# Designing a minibinder against a β-sheet site on a nucleoside phosphorylase

A β-sheet site poses a mixed chemical problem: its edge offers backbone hydrogen bonds with strict geometry, while its face mixes greasy side chains with polar ones that are costly to bury unpaired. The target here was such a site on the pyrimidine/purine nucleoside phosphorylase of Leptonema illini. All structures were predicted, and every verdict on binding was computed from them rather than measured.

Target sequence: MEHFDNVRLVPKANIYDGGKCVSHTFYSEDWKKKTAGVMFPATHHFNTEEPERMDVIEGQCRVRLAGETDWKEYQKGEFFDVPGHSSFDIEIIETMHYICHFG

Starting minibinder, 91 residues: GETFYFSIFDDDDNYVLIHFAYDEDDDDIMAIFVFVFKDDGNVSLFTGFATYSEIDEIEEYWFSFSGDPDFDPDFDSFEDIFEDDFDDDDE

Predicted structure:
């Protein structure tokens, strides 16, 4: 179970693809933007404005960054980075709990 | 995937909002997001996966704490958040 104290919560949940991706946006105590979320088995496409780090807390996915042809797999304890002003495709192999860090 | 909310006050009168998200194809695991709203305006977030038995223990703890054995979300605080995912009565 992940734990964050003294957060600033954005009240509205983020819900994508009929609830196959659900997350909550918050600012940690150091004022950095984060989301905490779950992705269920499906394939998603996301656009980025800020650079993002995706920490995989539970589960397994594979990711293809914009401009790349190959997929790379990530599991519990691993992370991947996505450039700002870009995009990525993500396929969820096992239901994934994650923390995303922006900036 | 499906999602629902409930809320409770704990022993210290903190407002606690709990969001559950699950998928119909993964019937053993729910994602939970627990927000504890404290008097001083600070919020704590706890989040992870739980089994249905762990969810039942959390609900039993919070219900015994509130004195209300039924899960009955505070609809006045939730209406603007989840219009499409809101599930207020299955009985």

In the starting model, binder strand 4 paired with the target's backbone between Glu2 and Val7, and strands 2 and 3 lay against the neighbouring face. A script chose the mutations, always in the binder. Each variant was built on and compared with the baseline, the best design up to that point.

## The sheet face and the paired strand

Variant 1 was T3Q+F35I+T47S+F49I. Binder Thr3 had grazed target Ile15, Phe35 had rested on target Leu9 and His24, and Thr47 had hydrogen-bonded to target His97 and the Glu2 backbone. Binder Phe49 had covered target Val38, Glu58 and Thr95 through His97. Predicted affinity rose, and this became the baseline.

Binder Gln3 now packed against target Ile15, and Ser47 kept the threonine's bonds. Binder Ile35 retained target Leu9, Ile49 retained target Val38 and Glu58, and Asp25 gained a salt bridge to target Lys20. Smaller side chains may have let the sheets settle together, although some packing was lost and no mutation was isolated.

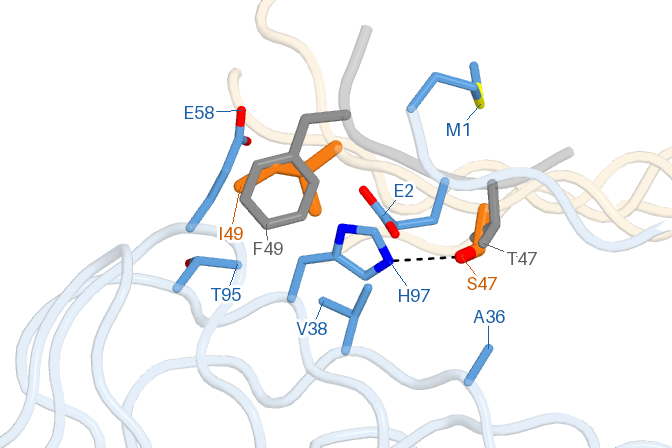
F49I+T47S near target Glu2, Val38, Glu58 and His97, with old side chains gray, new ones orange and target residues blue. Dashes in these pictures mark polar contacts in a single prediction; the text follows the consensus of the predictions, so the two can differ.

Variant 2, Q3E+D25W+F33M+S47K, changed the binder's partners for target Ile15, Lys20 and His97, along with binder Phe33, which lay across target Val22, His24 and Gly37. It ranked far lower. No reliable pose emerged, so the cause was uncertain, but removing a central ring and inserting a long, charged lysine could each have disturbed the packing.

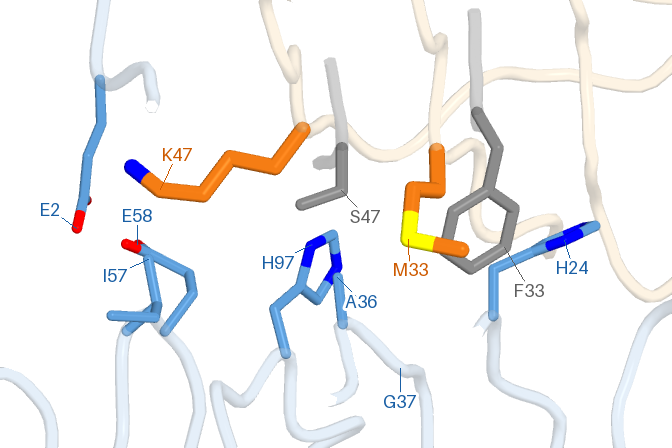
F33M+S47K beside target His24, Gly37, Glu58 and His97.

Variant 3 combined F4M+F46Y+S64I+D72K. Of these binder residues, only Phe46 had made steady contact, with target Met1 and His3. The modelled interaction stayed about the same, so the baseline stood. Tyrosine kept both partners, suggesting that either aromatic ring served.

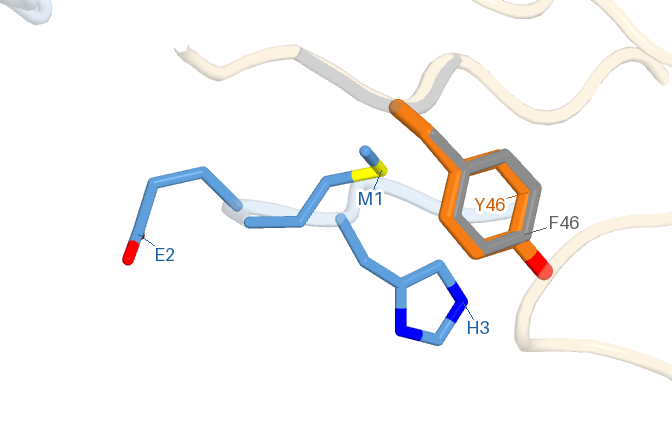
F46Y beside target Met1, Glu2 and His3.

In variant 4, D28N+V36I+F46Y+E57S, binder Phe46 on target Met1 and His3 was again the only interface residue changed. Predicted affinity hardly moved. The tyrosine packed as the phenylalanine had, and the other new residues found no steady partner, which probably explained the result.

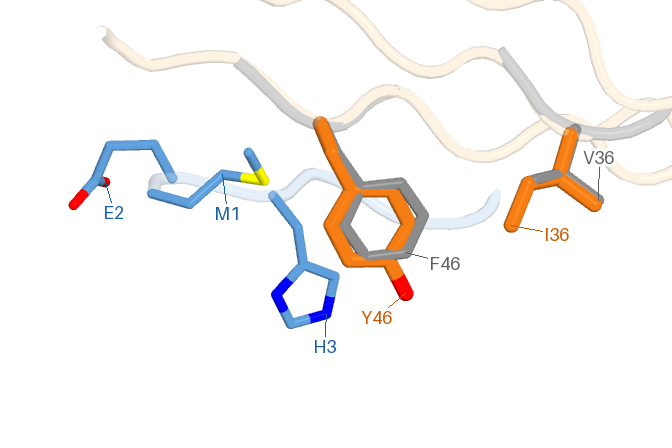
F46Y+V36I, shown with target Met1, Glu2 and His3.

Variant 5 was A31S+S44R+G48L+Y61L. Binder Ala31 had sat against target Val38, Ser44 had hydrogen-bonded to target Asp5, and Gly48 had skimmed target Met1, Val38 and His97. Binder Tyr61, on a helix, had no steady partner. Predicted affinity fell sharply, and the complex could not be placed with confidence. Leucine may have crowded the space at position 48, or serine may have suited the nonpolar valine poorly.

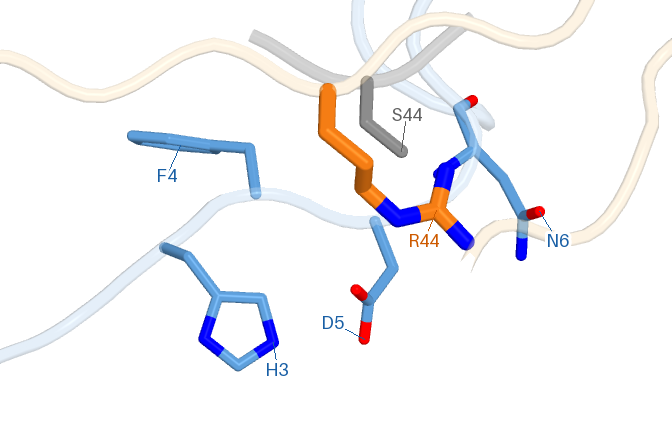
S44R next to target His3, Phe4, Asp5 and Asn6.

Variant 6 carried D23E+A31L+F46Q+S47V. Binder Asp23 had formed a salt bridge with target Lys20 and touched target Phe40. The other positions had met target Val38, Met1 and His3, and Glu2 and His97, respectively. This was expected to be a much weaker binder. There was no trustworthy pose, but valine lacks the hydroxyl shared by serine and threonine, so losing the bond to target His97 was one candidate cause. Crowding by binder Leu31 was another.

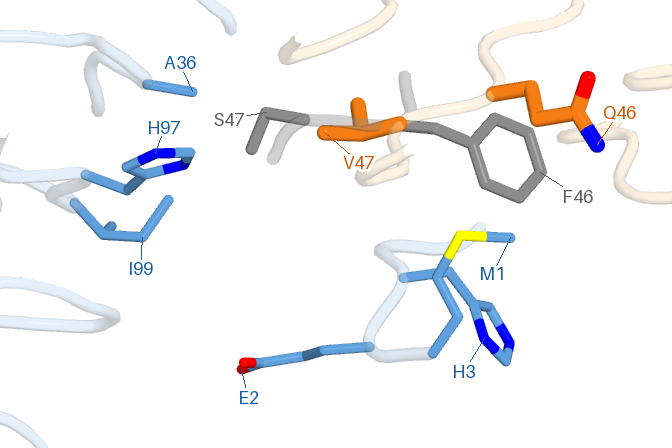
S47V+F46Q near target Met1, Glu2, His3 and His97.

Variant 7, D25N+F46Y+S53E+S66V, altered binder Asp25, paired with target Lys20, and binder Phe46, resting on target Met1 and His3. Neither serine had a steady contact. It ranked about level with the baseline. Binder Asn25 only brushed the lysine, while Tyr46 added a hydrogen bond to target His3. Either that salt bridge mattered little or gains elsewhere offset its loss.

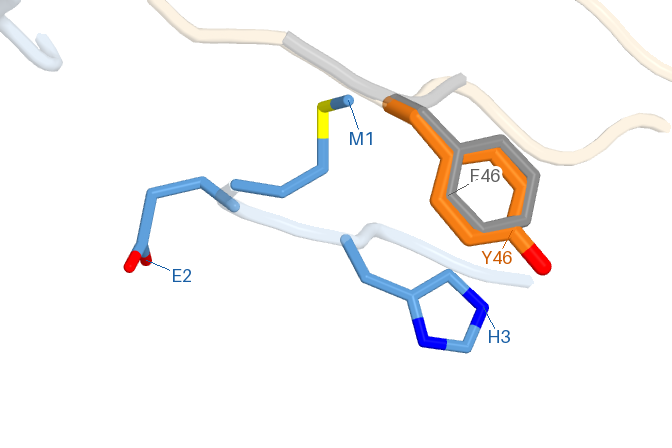
F46Y with target residues Met1 through His3.

Variant 8 was A31K+I35V+S44A+Y61F. Binder Ala31, Ile35 and Ser44 had contacted target Val38, Leu9 and Asp5, respectively, while Tyr61 had no regular partner. The modelled interaction got far weaker and gave no dependable pose. Alanine could not supply the serine's side-chain hydrogen bond, and lysine seemed a poor match for target Val38, though neither change was tested alone.

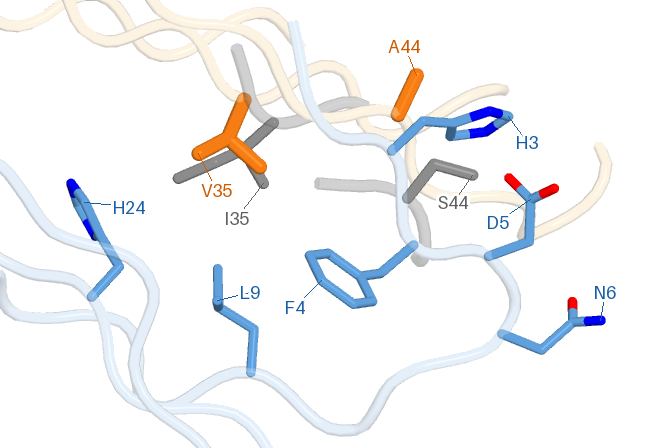
S44A+I35V, overlaid on the earlier design's pose, near target Asp5, Leu9 and His24.

## The loop near target Lys20 and Phe40

Variant 9 combined Y22S+E60A+Y61F+W62D. Binder Tyr22 had only grazed target Phe40, and the helix residues had made no steady contact. Predicted affinity was essentially unchanged. Binder Ser22 lightly touched target Gly19 and Phe40, so these positions appeared peripheral. The result also made Y61F an unlikely sole cause of the drop in variant 8.

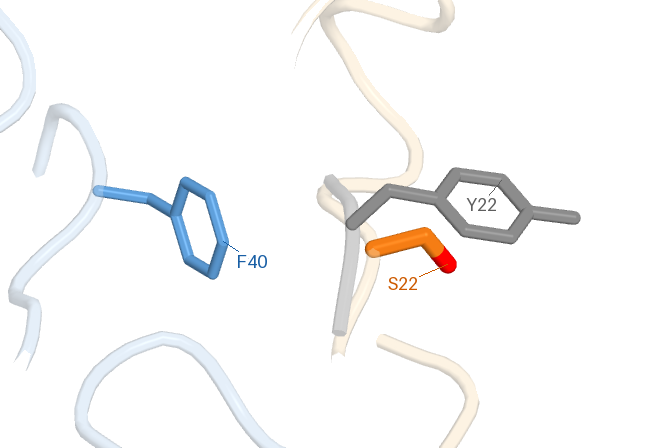
Y22S beside target Phe40.

Variant 10 was Y22S+D26Q+I32V+F46Y. In the baseline, still variant 1, binder Tyr22 skimmed target Phe40 and binder Phe46 lay on target Met1 and His3. Binder Asp26 and Ile32 had no consistent partners there. The variant ranked higher, and all four mutations passed into the new baseline.

Binder Gln26 packed against target Phe40 and Pro41 and hydrogen-bonded to target Thr95. Binder Tyr46 kept only target His3, and binder Leu45 gained target Leu9. Glutamine, longer than aspartate and uncharged, plausibly suited a nonpolar patch with a hydroxyl beside it. Y22S and F46Y had already appeared in neutral variants, which pointed toward D26Q without separating it from I32V or a combined effect.

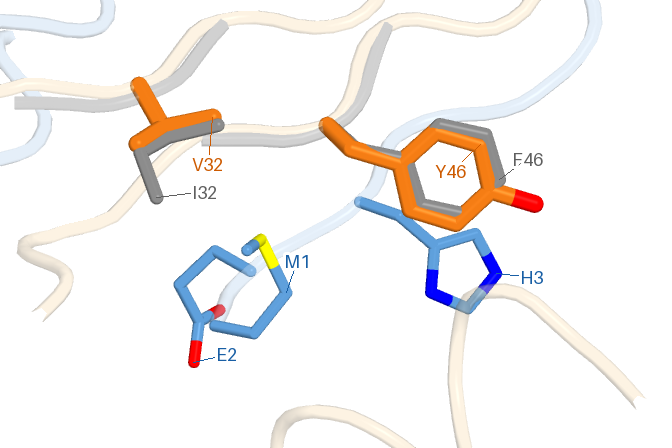
F46Y+I32V, shown with target Met1, Glu2 and His3.

## The end of strand 4 and the interface rim

Variant 11 carried D23E+Y46F+I49N+F82M. Binder Asp23 had engaged target Lys20 and Phe40, while binder Tyr46 and Phe82 had touched target His3 and Met1, respectively. In this baseline, binder Ile49 spanned target Val38, Glu58 and Thr95 through His97. Predicted affinity fell steeply, leaving no credible pose. A polar asparagine may have spoiled the packing at position 49, or the longer glutamate may have misplaced the salt bridge.

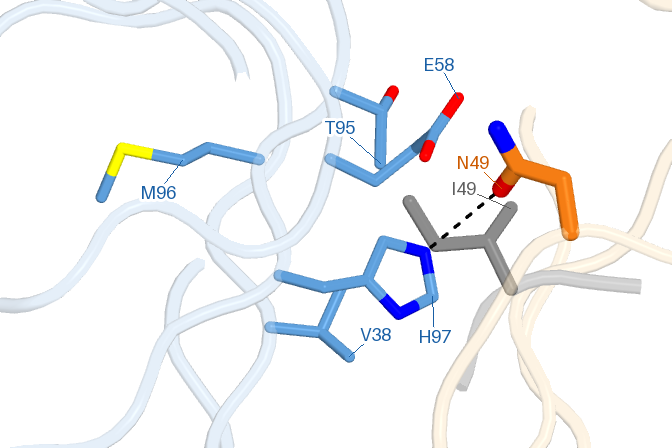
I49N among target Val38, Glu58, Thr95, Met96 and His97.

Variant 12 was G1E+A21I+S47Y+G48W. Binder Gly1 had made a backbone hydrogen bond with target Gly18, and Ala21 had rested on target Val22. Binder Ser47 had bonded to target Glu2 and His97, with Gly48 lightly touching the same area. The design ranked far lower. Its placement was too uncertain to read, but such large side chains probably did not fit between the sheets.

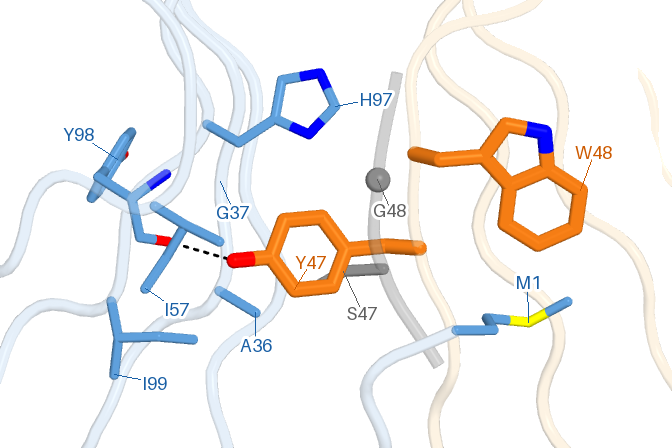
S47Y+G48W near target Met1, Ala36, His97 and Ile99.

Variant 13, G1L+Q3N+D23W+Y46E, replaced the binder's partners for target Gly18, Ile15, Lys20 and Phe40, and His3. The modelled interaction became much weaker. Binder Leu1 and Trp23 found packing around target Gly19, but the backbone bond to target Gly18 and the salt bridges to Lys20 disappeared. Binder Asn3 scarcely reached target Ile15, Glu46 touched target Met1 instead of His3, and Ser44 lost its bond to target Asp5. The added greasy contact apparently could not make up for these losses.

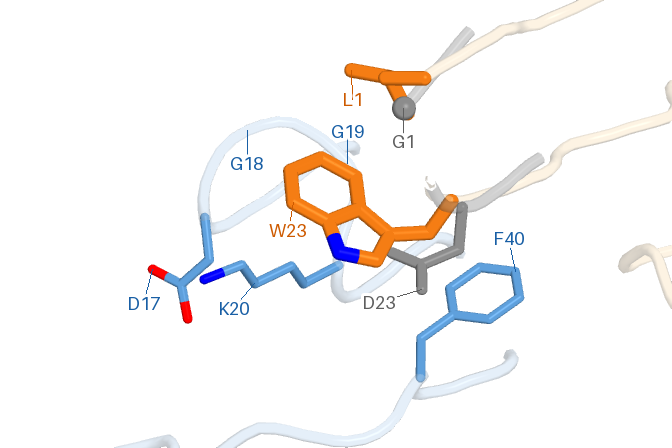
D23W+G1L beside target Gly18, Gly19, Lys20 and Phe40.

## The patch around target Leu9 and the flanking loops

Variant 14 combined A31K+K38L+L45V+F78L. Binder Ala31 had met target Val38, and binder Leu45 had paired with the target's Phe4 backbone while touching its Leu9 and Phe26. The other two had no steady partners. A far weaker binder was expected, with no reliable pose. Valine may have been too short for that patch, although this variant also replaced Ala31, as three earlier low-ranking ones had.

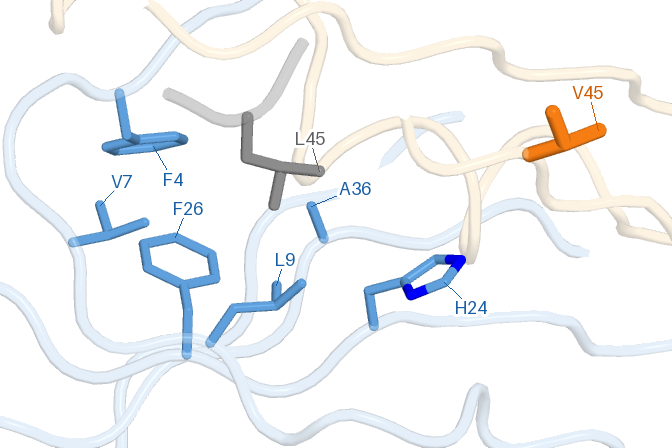
L45V, overlaid on the earlier design's pose, near target Phe4, Val7, Leu9 and Phe26.

Variant 15, D27P+M30F+E59S+P73E, changed only residues without steady target contacts. Predicted affinity held roughly constant, and the baseline stayed. Binder Phe30 just reached target Phe40 while binder Gln26 lost its packing there, suggesting that this particular glutamine contact was dispensable or compensated.

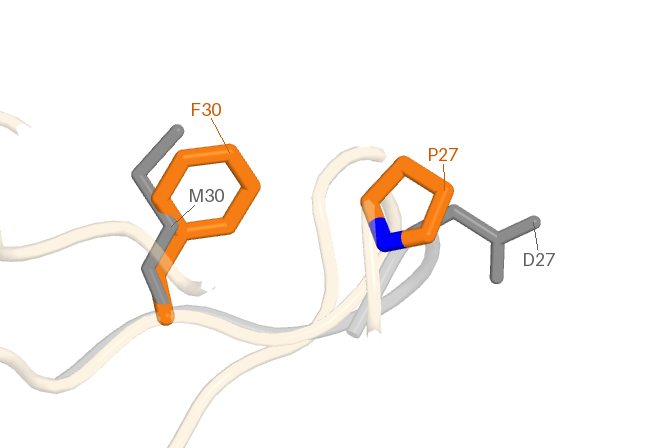
M30F+D27P, with no target residue close enough to be drawn.

Variant 16 was A21D+D25N+V43Y+I49G. Binder Ala21 had touched target Val22, Asp25 had paired with target Lys20, and Val43 had made backbone bonds to target Asn6 and Val7. Binder Ile49 had covered the patch around target Val38. The variant ranked far below the baseline, and its binding mode was unresolved. Placing a charge against target Val22 and removing the isoleucine side chain were both plausible causes.

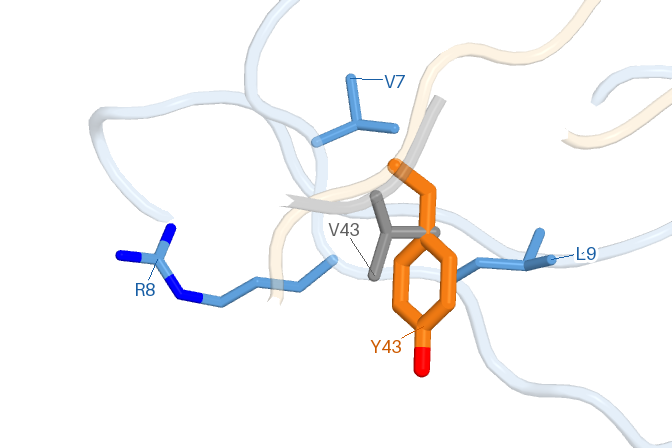
V43Y alongside target Val7, Arg8 and Leu9.

Variant 17 carried G1Y+I29Y+G48S+E79I. Binder Gly1 had bonded to target Gly18, Ile29 had leaned on target Thr95, and Gly48 had grazed target Met1, Val38 and His97. Binder Glu79 had no steady contact. Predicted affinity fell a long way.

Binder Tyr1 traded the backbone bond for packing against target Ile15, Gly18 and Gly19, and binder Ser48 and Ile79 touched target Met1. Binder Tyr29 kept target Thr95, but Gln26 lost its hydrogen bond there, and Ile49 lost target Thr95 and His97. The extra bulk may have shifted this end of the binder.

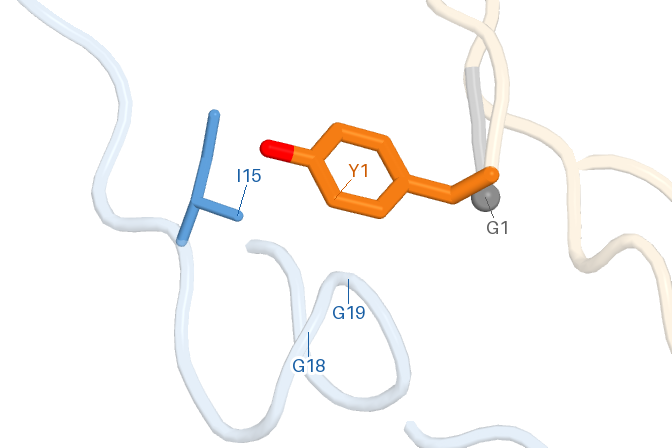
G1Y near target Ile15, Gly18 and Gly19.

## The whole interface

The best design was variant 10, which carried T3Q+Y22S+D26Q+I32V+F35I+F46Y+T47S+F49I relative to the start. It ranked far higher than the starting design, and its interface was predicted with confidence.

Final sequence: GEQFYFSIFDDDDNYVLIHFASDEDQDDIMAVFVIVFKDDGNVSLYSGIATYSEIDEIEEYWFSFSGDPDFDPDFDSFEDIFEDDFDDDDE

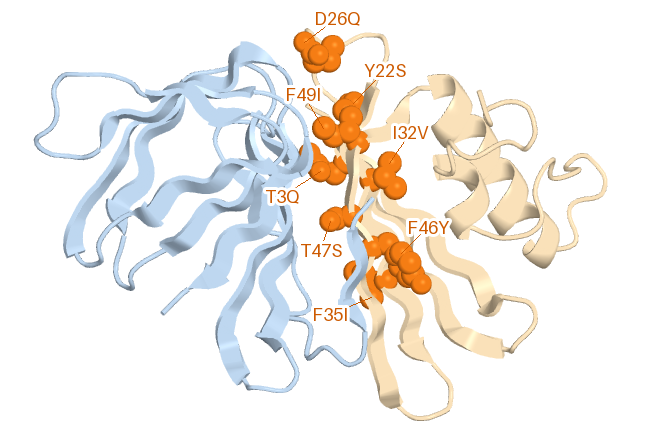
The final complex, with the target pale blue, the binder pale orange and side chains that differ from the start as orange spheres.

Because mutations came in groups, the preferences at single positions remained inferences. The predictions favored a binder strand, residues 43 to 47, paired with the target's N-terminal edge, with small hydroxyl side chains at 44 and 47 for target Asp5 and His97 and either Phe or Tyr at 46 for target His3. Nonpolar packing came from binder Phe33 over target Val22 and His24, Ile35 and Leu45 around target Leu9, and Ile49 by target Val38. At the rim, they favored binder Asp23 for target Lys20, glutamines at 3 and 26 for target Ile15 and Thr95, and Gly1 bonded to the target's Gly18 backbone.

Many changes on the binder's first helix left predicted affinity about the same. The changes to avoid, on these predictions, were enlarging binder Ala21, Ala31 or Gly48, putting bulky residues at 1, 23 or 47, and giving up the hydrophobic side chain at 49.